Nanobody design against a UPF0033 domain-containing protein from Aquificota

Target sequence: MGRVIRLDVRDMEPPQPLVEISRRLGELEEGDRLEVLGSRPFVNLIPRLEELGFKYSIEEVEEGYLLTVER

Starting nanobody, numbered sequentially along the chain: EVQLQESGGGLVQAGGSLRLSCAASGSTSRILLMGWYRQAPGKQREVVAVITSSGYTFYVDSVKGRFTISRDNAKNTVYLQMNSLKPEDTAVYYCNVIYYGRYGKEEWGKGTLVTVSS

In silico complex, binder last:
């Protein structure tokens, strides 16, 4: 069972959310899960996640948007 | 893995232009984000501009309208066109790439000095 990496980017000014999410994606190993809480639905990342074969979901939650990514 | 080769820095008078280039080689199909950062003497390194593979760009307010980031996907090269340069743009400019890879997740260029004289 891998790690769960959690990241909250709601208080970050652009482009820092994109930068931090990209860094965490680069660290993700097989079996790990990345969970990101943000203010926006992460549309800038979707094409690249799909191209690289990541499994992902985006869910609107009370606090904003929750992005979940797995290898 | 990804290796970076920067070029284009130099000395220019205020109001002038320079174009920085950063060529990426190696496992470039895994690049998530490319960008330019700069560090002026006595300052923290700061983002200047970033670009995604889908073409989304971001610029720090101080360069907006003057600098343009672009990329050539066929050459895996990112460019920073710097127009209307000011003395406060003087800094070492670093190319940065974030990628998904076996041995590395982020690479920095060695930096290229841009000096803008008044």
């Amino acid at each position: 069972m891998g790690r769960v990496i959690r990241l909250d980017v709601r208080d970050m000014e652009p482009p820092q959310p994109l930068v931090e999410i990209s860094r965490r994606l680069g660290e993700l190993e097989e079996g790990d899960r990345l969970e990101v809480l943000g203010s926006r639905p992460f549309v800038n990342l979707i094409p690249r996640l799909e191209e690289l074969g990541f499994k992902y979901s985006i869910e609107e939650v009370e606090e904003g948007y929750l992005l979940t990514v797995e290898r | 893995e990804v290796q970076l080769q920067e070029s284009g820095g130099g000395l220019v008078q205020a109001g002038g232009s320079l174009r920085l280039s950063c060529a990426a080689s190696g496992s470039t199909s895994r690049i998530l984000l490319m960008g330019w950062y700069r560090q002026a003497p006595g300052k923290q390194r700061e983002v200047v501009a970033v670009i995604t593979s889908s073409g989304y760009t971001f610029y720090v307010d101080s360069v907006k309208g003057r600098f343009t980031i672009s990329r050539d996907n066929a050459k895996n090269t990112v460019y920073l066109q710097m127009n209307s340069l000011k003395p406060e743009d003087t800094a070492v400019y670093y190319c940065n790439v974030i990628y998904y890879g076996r041995y590395g997740k982020e690479e920095w260029g060695k930096g290229t000095l841009v000096t803008v004289s008044s």

All structures and binding outcomes here are computed, not measured.

1. Q: Predicted weaker or stronger: the binder with Y100I+K105N? A: Stronger. In CDR3, Y100 lies against target G26, F54 and R71, hydrogen bonding to R71, while the smaller, nonpolar I100 touches only F54. K105 rests on target G26 and E27; N105 keeps G26 and hydrogen bonds to the backbone of target R23. Either swap could explain the gain, and both enter the working design.

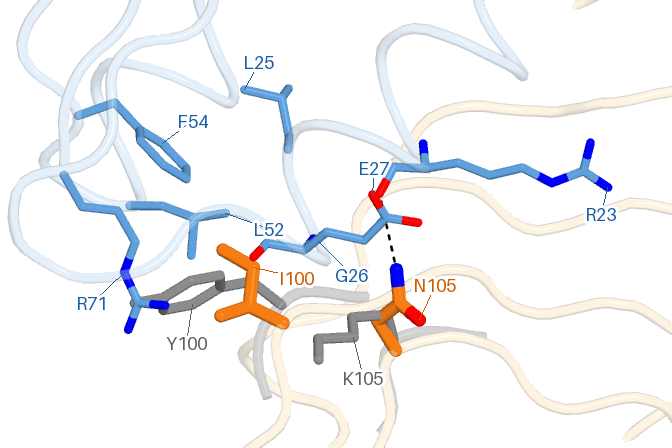
Y100I+K105N near target R23, G26, F54 and R71, with old side chains gray, new ones orange and target residues blue. Dashes in these pictures mark polar contacts in a single prediction; some don't hold up in repeat predictions, and the text doesn't count them.

2. Q: Indicate whether L32I raises, lowers, or preserves predicted binding. A: Raises it. This CDR1 position meets target S22 and L25 either way, but binder I100 now also reaches target L52. Isoleucine branches closer to the backbone, which may seat the loops better on this helical surface. The working design takes I32.

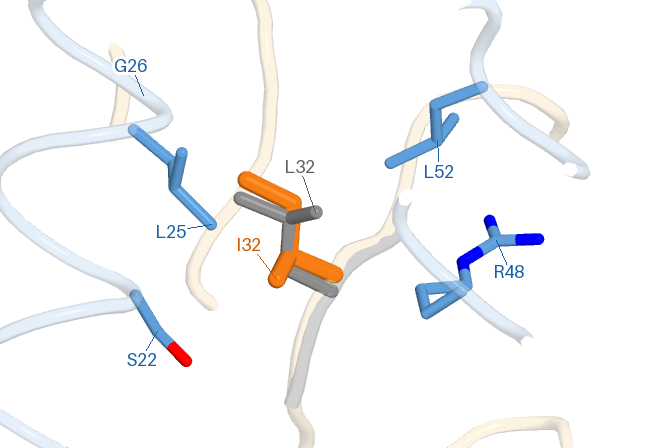
L32I beside target S22, L25 and L52.

3. Q: Describe the change in predicted affinity from R30Q+I98H. A: It falls sharply, and no reliable complex is modelled. Removing CDR1's R30 should ease repulsion from target R71, so suspicion falls on CDR3, where a polar ring replaces I98 against target S22 and R23. Neither swap is tested alone, and both are dropped.

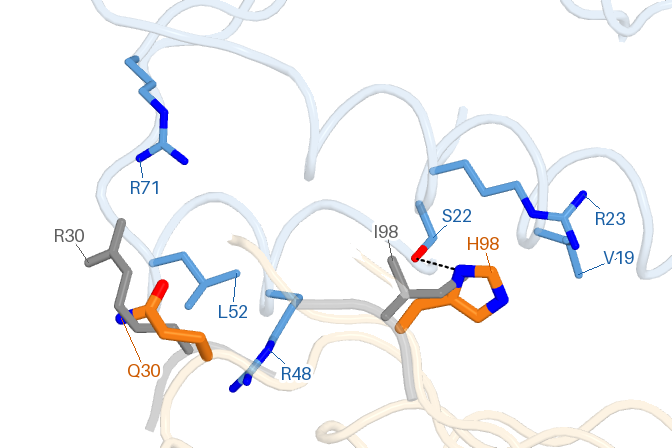
R30Q+I98H with target S22, R23 and R71.

4. Q: Is the binder with I31L+I100F predicted to be weaker or stronger? A: Much weaker. In CDR1, L31 keeps the backbone hydrogen bond that I31 makes to target R48. F100 leaves target L52 and F54 for G26 and R71, suggesting that a ring fits that hydrophobic patch poorly, though I31L may contribute. The working design stands.

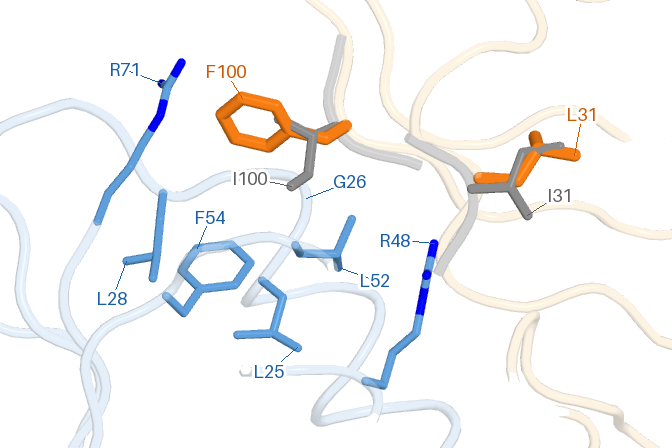
I31L+I100F with target G26, R48, L52, F54 and R71.

5. Q: Indicate whether I32Y raises, lowers, or preserves modelled binding. A: Lowers it greatly, leaving no trustworthy binding mode. The space against target S22 and L25 accepts leucine or isoleucine but is probably too tight for tyrosine. I32 stays.

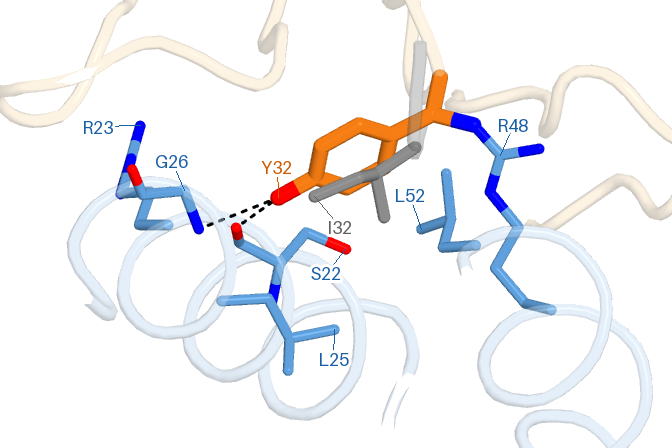
I32Y beside target S22 and L25.

6. Q: What happens to predicted affinity with L33F+F58L? A: It drops steeply, with the binder's placement uncertain. L33 in CDR1 nestles against target L18, V19 and S22, and F58 in CDR2 covers target P14 and P15. A ring at 33 may crowd the helix, but the two effects cannot be separated. Neither is kept.

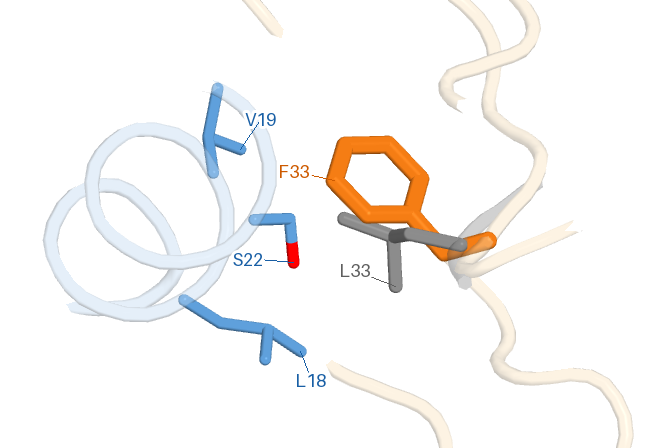
L33F beside target L18, V19 and S22.

7. Q: Weaker or stronger, by prediction: the binder with Y56R? A: Weaker. Y56 in CDR2 rests on target L18 and N44, whereas arginine offers just a hydrogen bond to N44. Binder S29 also loses its backbone bond to target R48, and F58 slips off target P14. The new bond apparently cannot replace the ring's packing, so Y56 remains.

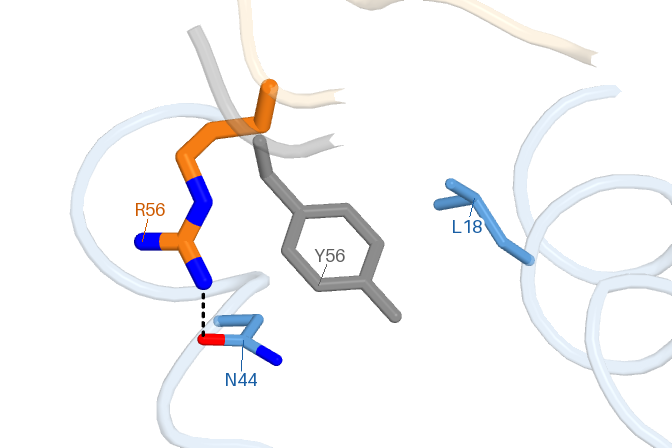
Y56R beside target L18 and N44.

8. Q: Does S53P+N105K raise, lower, or preserve predicted binding? A: Lowers it. In CDR2, proline still touches target R48 but lacks serine's hydrogen bond to it. K105 trades the bond to target R23's backbone for contact with E27, and binder S29 lets go of R48. These lost bonds or proline's rigidity may be responsible. The working design is unchanged.

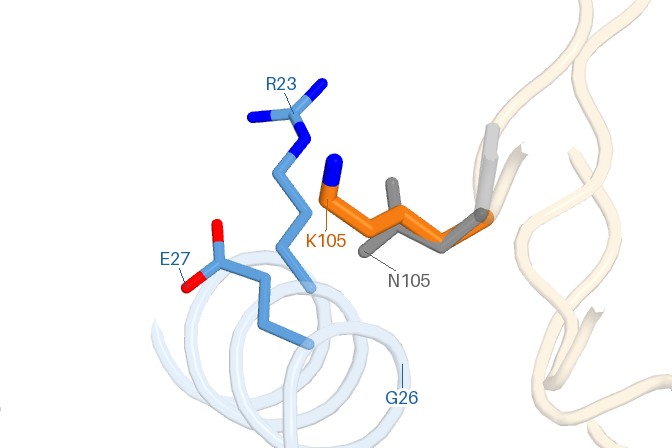
N105K near target R23, G26 and E27.

9. Q: Describe the change in expected affinity from I100Y. A: It falls. Tyrosine again meets target G26, F54 and R71 but gives up L52. This lone reversal shows that the predictions prefer isoleucine here, plausibly because it fits the L52 and F54 patch more closely. I100 stays.

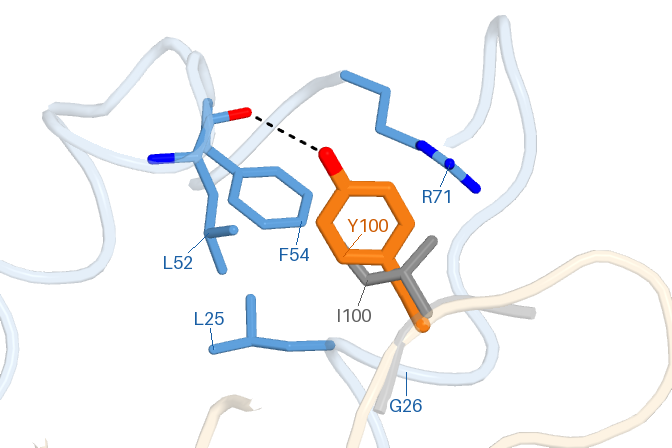
I100Y with target G26, L52, F54 and R71.

10. Q: Predicted weaker or stronger: the binder with I32L+I98G? A: Far weaker, with no dependable complex. Leucine at 32 sat against target S22 and L25 in round 1, and this variant differs from that design only by G98. That points to glycine, which removes the packing on target S22 and R23 and may loosen CDR3. Both swaps are discarded.

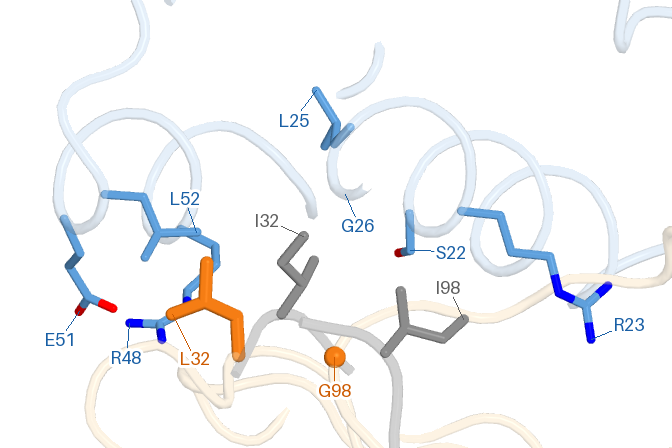
I32L+I98G laid onto the earlier design's pose, near target S22, R23 and L25.

11. Q: Indicate whether R30Y+E106P raises, lowers, or preserves computed binding. A: Lowers it severely, and the binder finds no convincing position. Tyrosine removes the positive charge near target R71, but proline eliminates the salt bridge from CDR3's E106 to target R23 and may distort the backbone. E106P is the likelier cause, though not isolated. Neither carries forward.

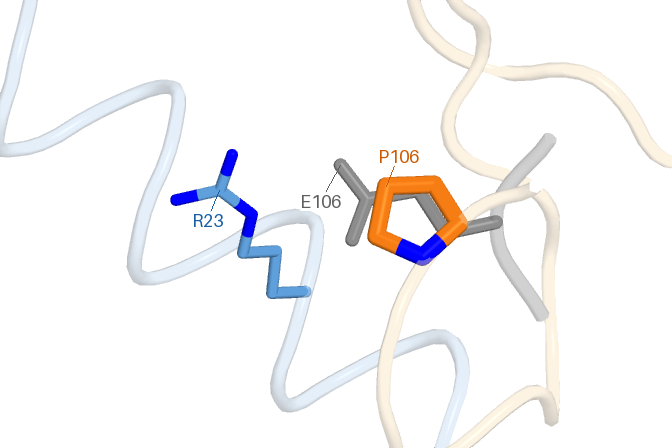
E106P laid onto the earlier design's pose, beside target R23.

12. Q: How does predicted affinity change with F58Y? A: It falls. The ring shifts from target P14 and P15 to P15 and L18. The added hydroxyl has no evident hydrogen-bond partner and may be awkward among these nonpolar residues. The working design keeps F58.

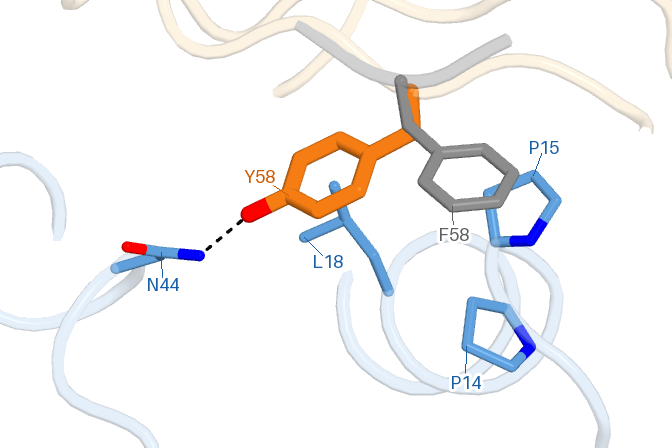
F58Y with target P14, P15 and L18.

13. Q: Is the binder with I98L expected to be weaker or stronger? A: Weaker. Leucine meets target S22 and R23 just as isoleucine does, yet binder S29 loses its bond to target R48 and F58 loses target P14. The different branching may nudge the whole binder. I98 is retained.

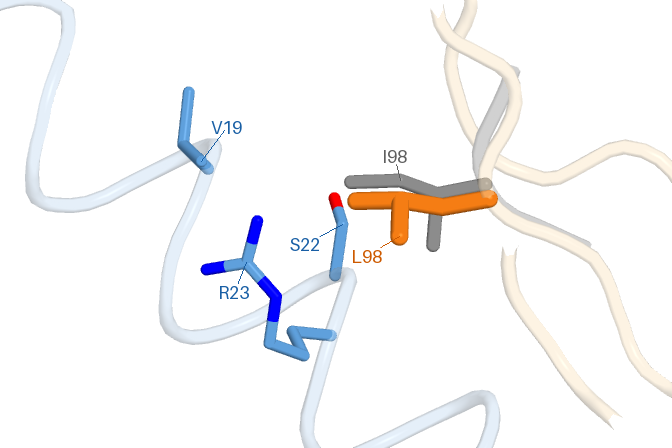
I98L beside target V19, S22 and R23.

14. Q: Does Y56F+Y99M raise, lower, or preserve modelled binding? A: Lowers it. F56 keeps target N44 but loses L18, while position 99 in CDR3 only grazes target G26 either way. In the framework, Y37 gains a hydrogen bond to target R23, and D61 nears the similarly charged target E13. The lost L18 packing may matter, but neither swap is isolated or kept.

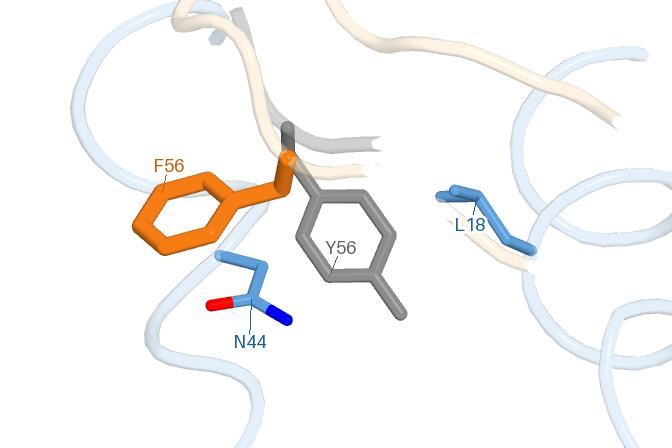
Y56F beside target L18 and N44.

15. Q: Describe the change in predicted affinity from Y103N+N105K. A: It falls sharply. Position 103 in CDR3 makes no lasting target contact with either residue. K105 loses the bond to target R23's backbone and only brushes G26, and binder S29 releases target R48. The contacts hardly explain so large a drop; Y103 may support the loop's shape. The working design stands.

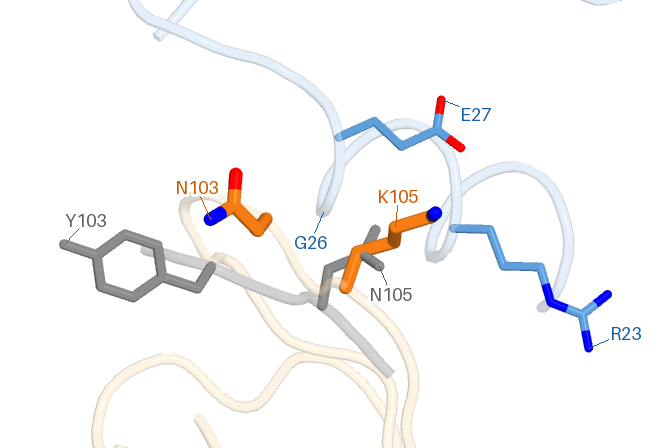
Y103N+N105K with target R23, G26 and E27.

16. Q: Predicted weaker or stronger: the binder with S53G+F58S? A: Much stronger. G53 gives up serine's hydrogen bond to target R48 and only skims R48 and E51, while S58 keeps target P15 but not P14. Binder I32 gains target L52, and the Y37 bond and D61 charge pairing of round 14 return. Smaller side chains may let CDR2 settle better, though neither swap can be credited alone. Both join the working design.

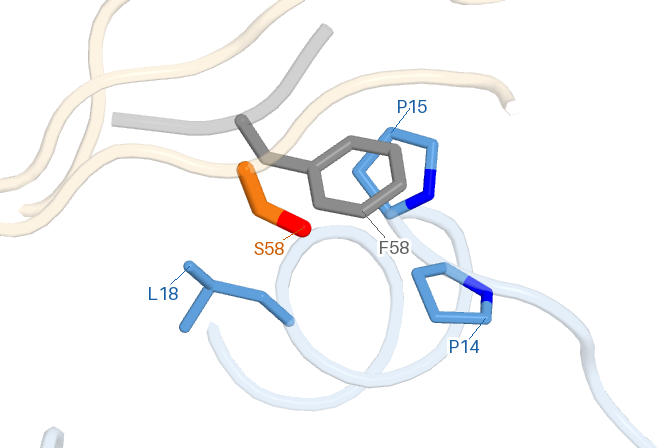
F58S with target P14, P15 and L18.

The best design overall carries L32I+S53G+F58S+Y100I+K105N. It is predicted to bind far more strongly than the start, with a confidently modelled interface.

Final sequence: EVQLQESGGGLVQAGGSLRLSCAASGSTSRIILMGWYRQAPGKQREVVAVITGSGYTSYVDSVKGRFTISRDNAKNTVYLQMNSLKPEDTAVYYCNVIYIGRYGNEEWGKGTLVTVSS

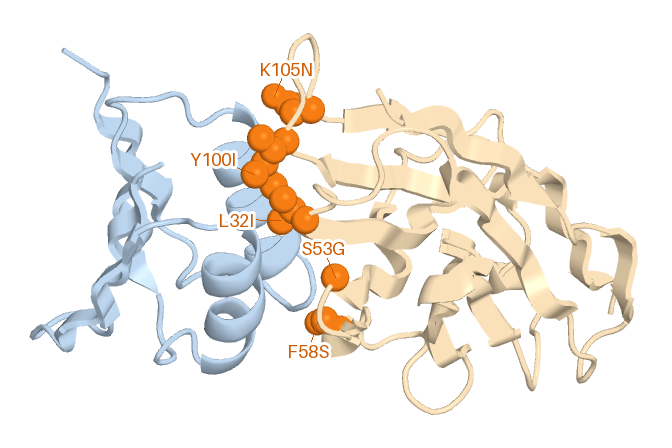
The final complex, with the target pale blue, the binder pale orange and side chains that differ from the start as orange spheres.

What does this target want? The predictions favor branched aliphatic side chains on its helices: binder I32 against target S22, L25 and L52, L33 against L18, V19 and S22, I98 against S22 and R23, and I100 against L52 and F54. Shape matters, since isoleucine outperforms leucine at both 32 and 98. In CDR2, they favor tyrosine at 56, which covers target L18 and hydrogen bonds to N44, and the small pair G53 and S58, with S58 and framework V47 meeting target P15.

Polar contacts complete the modelled interface. Target R23 takes a salt bridge from binder E106 and a hydrogen bond from Y37, target R48 bonds to the backbone of binder I31, and binder N105 now bonds to the backbone of target G26.

The predictions argue against tyrosine at binder positions 32, 58 and 100, arginine at 56, and leucine or glycine at 98. With less certainty, because these come only in pairs, they also disfavor rings at 33 and 98, proline at 53 or 106, and a return to lysine at 105.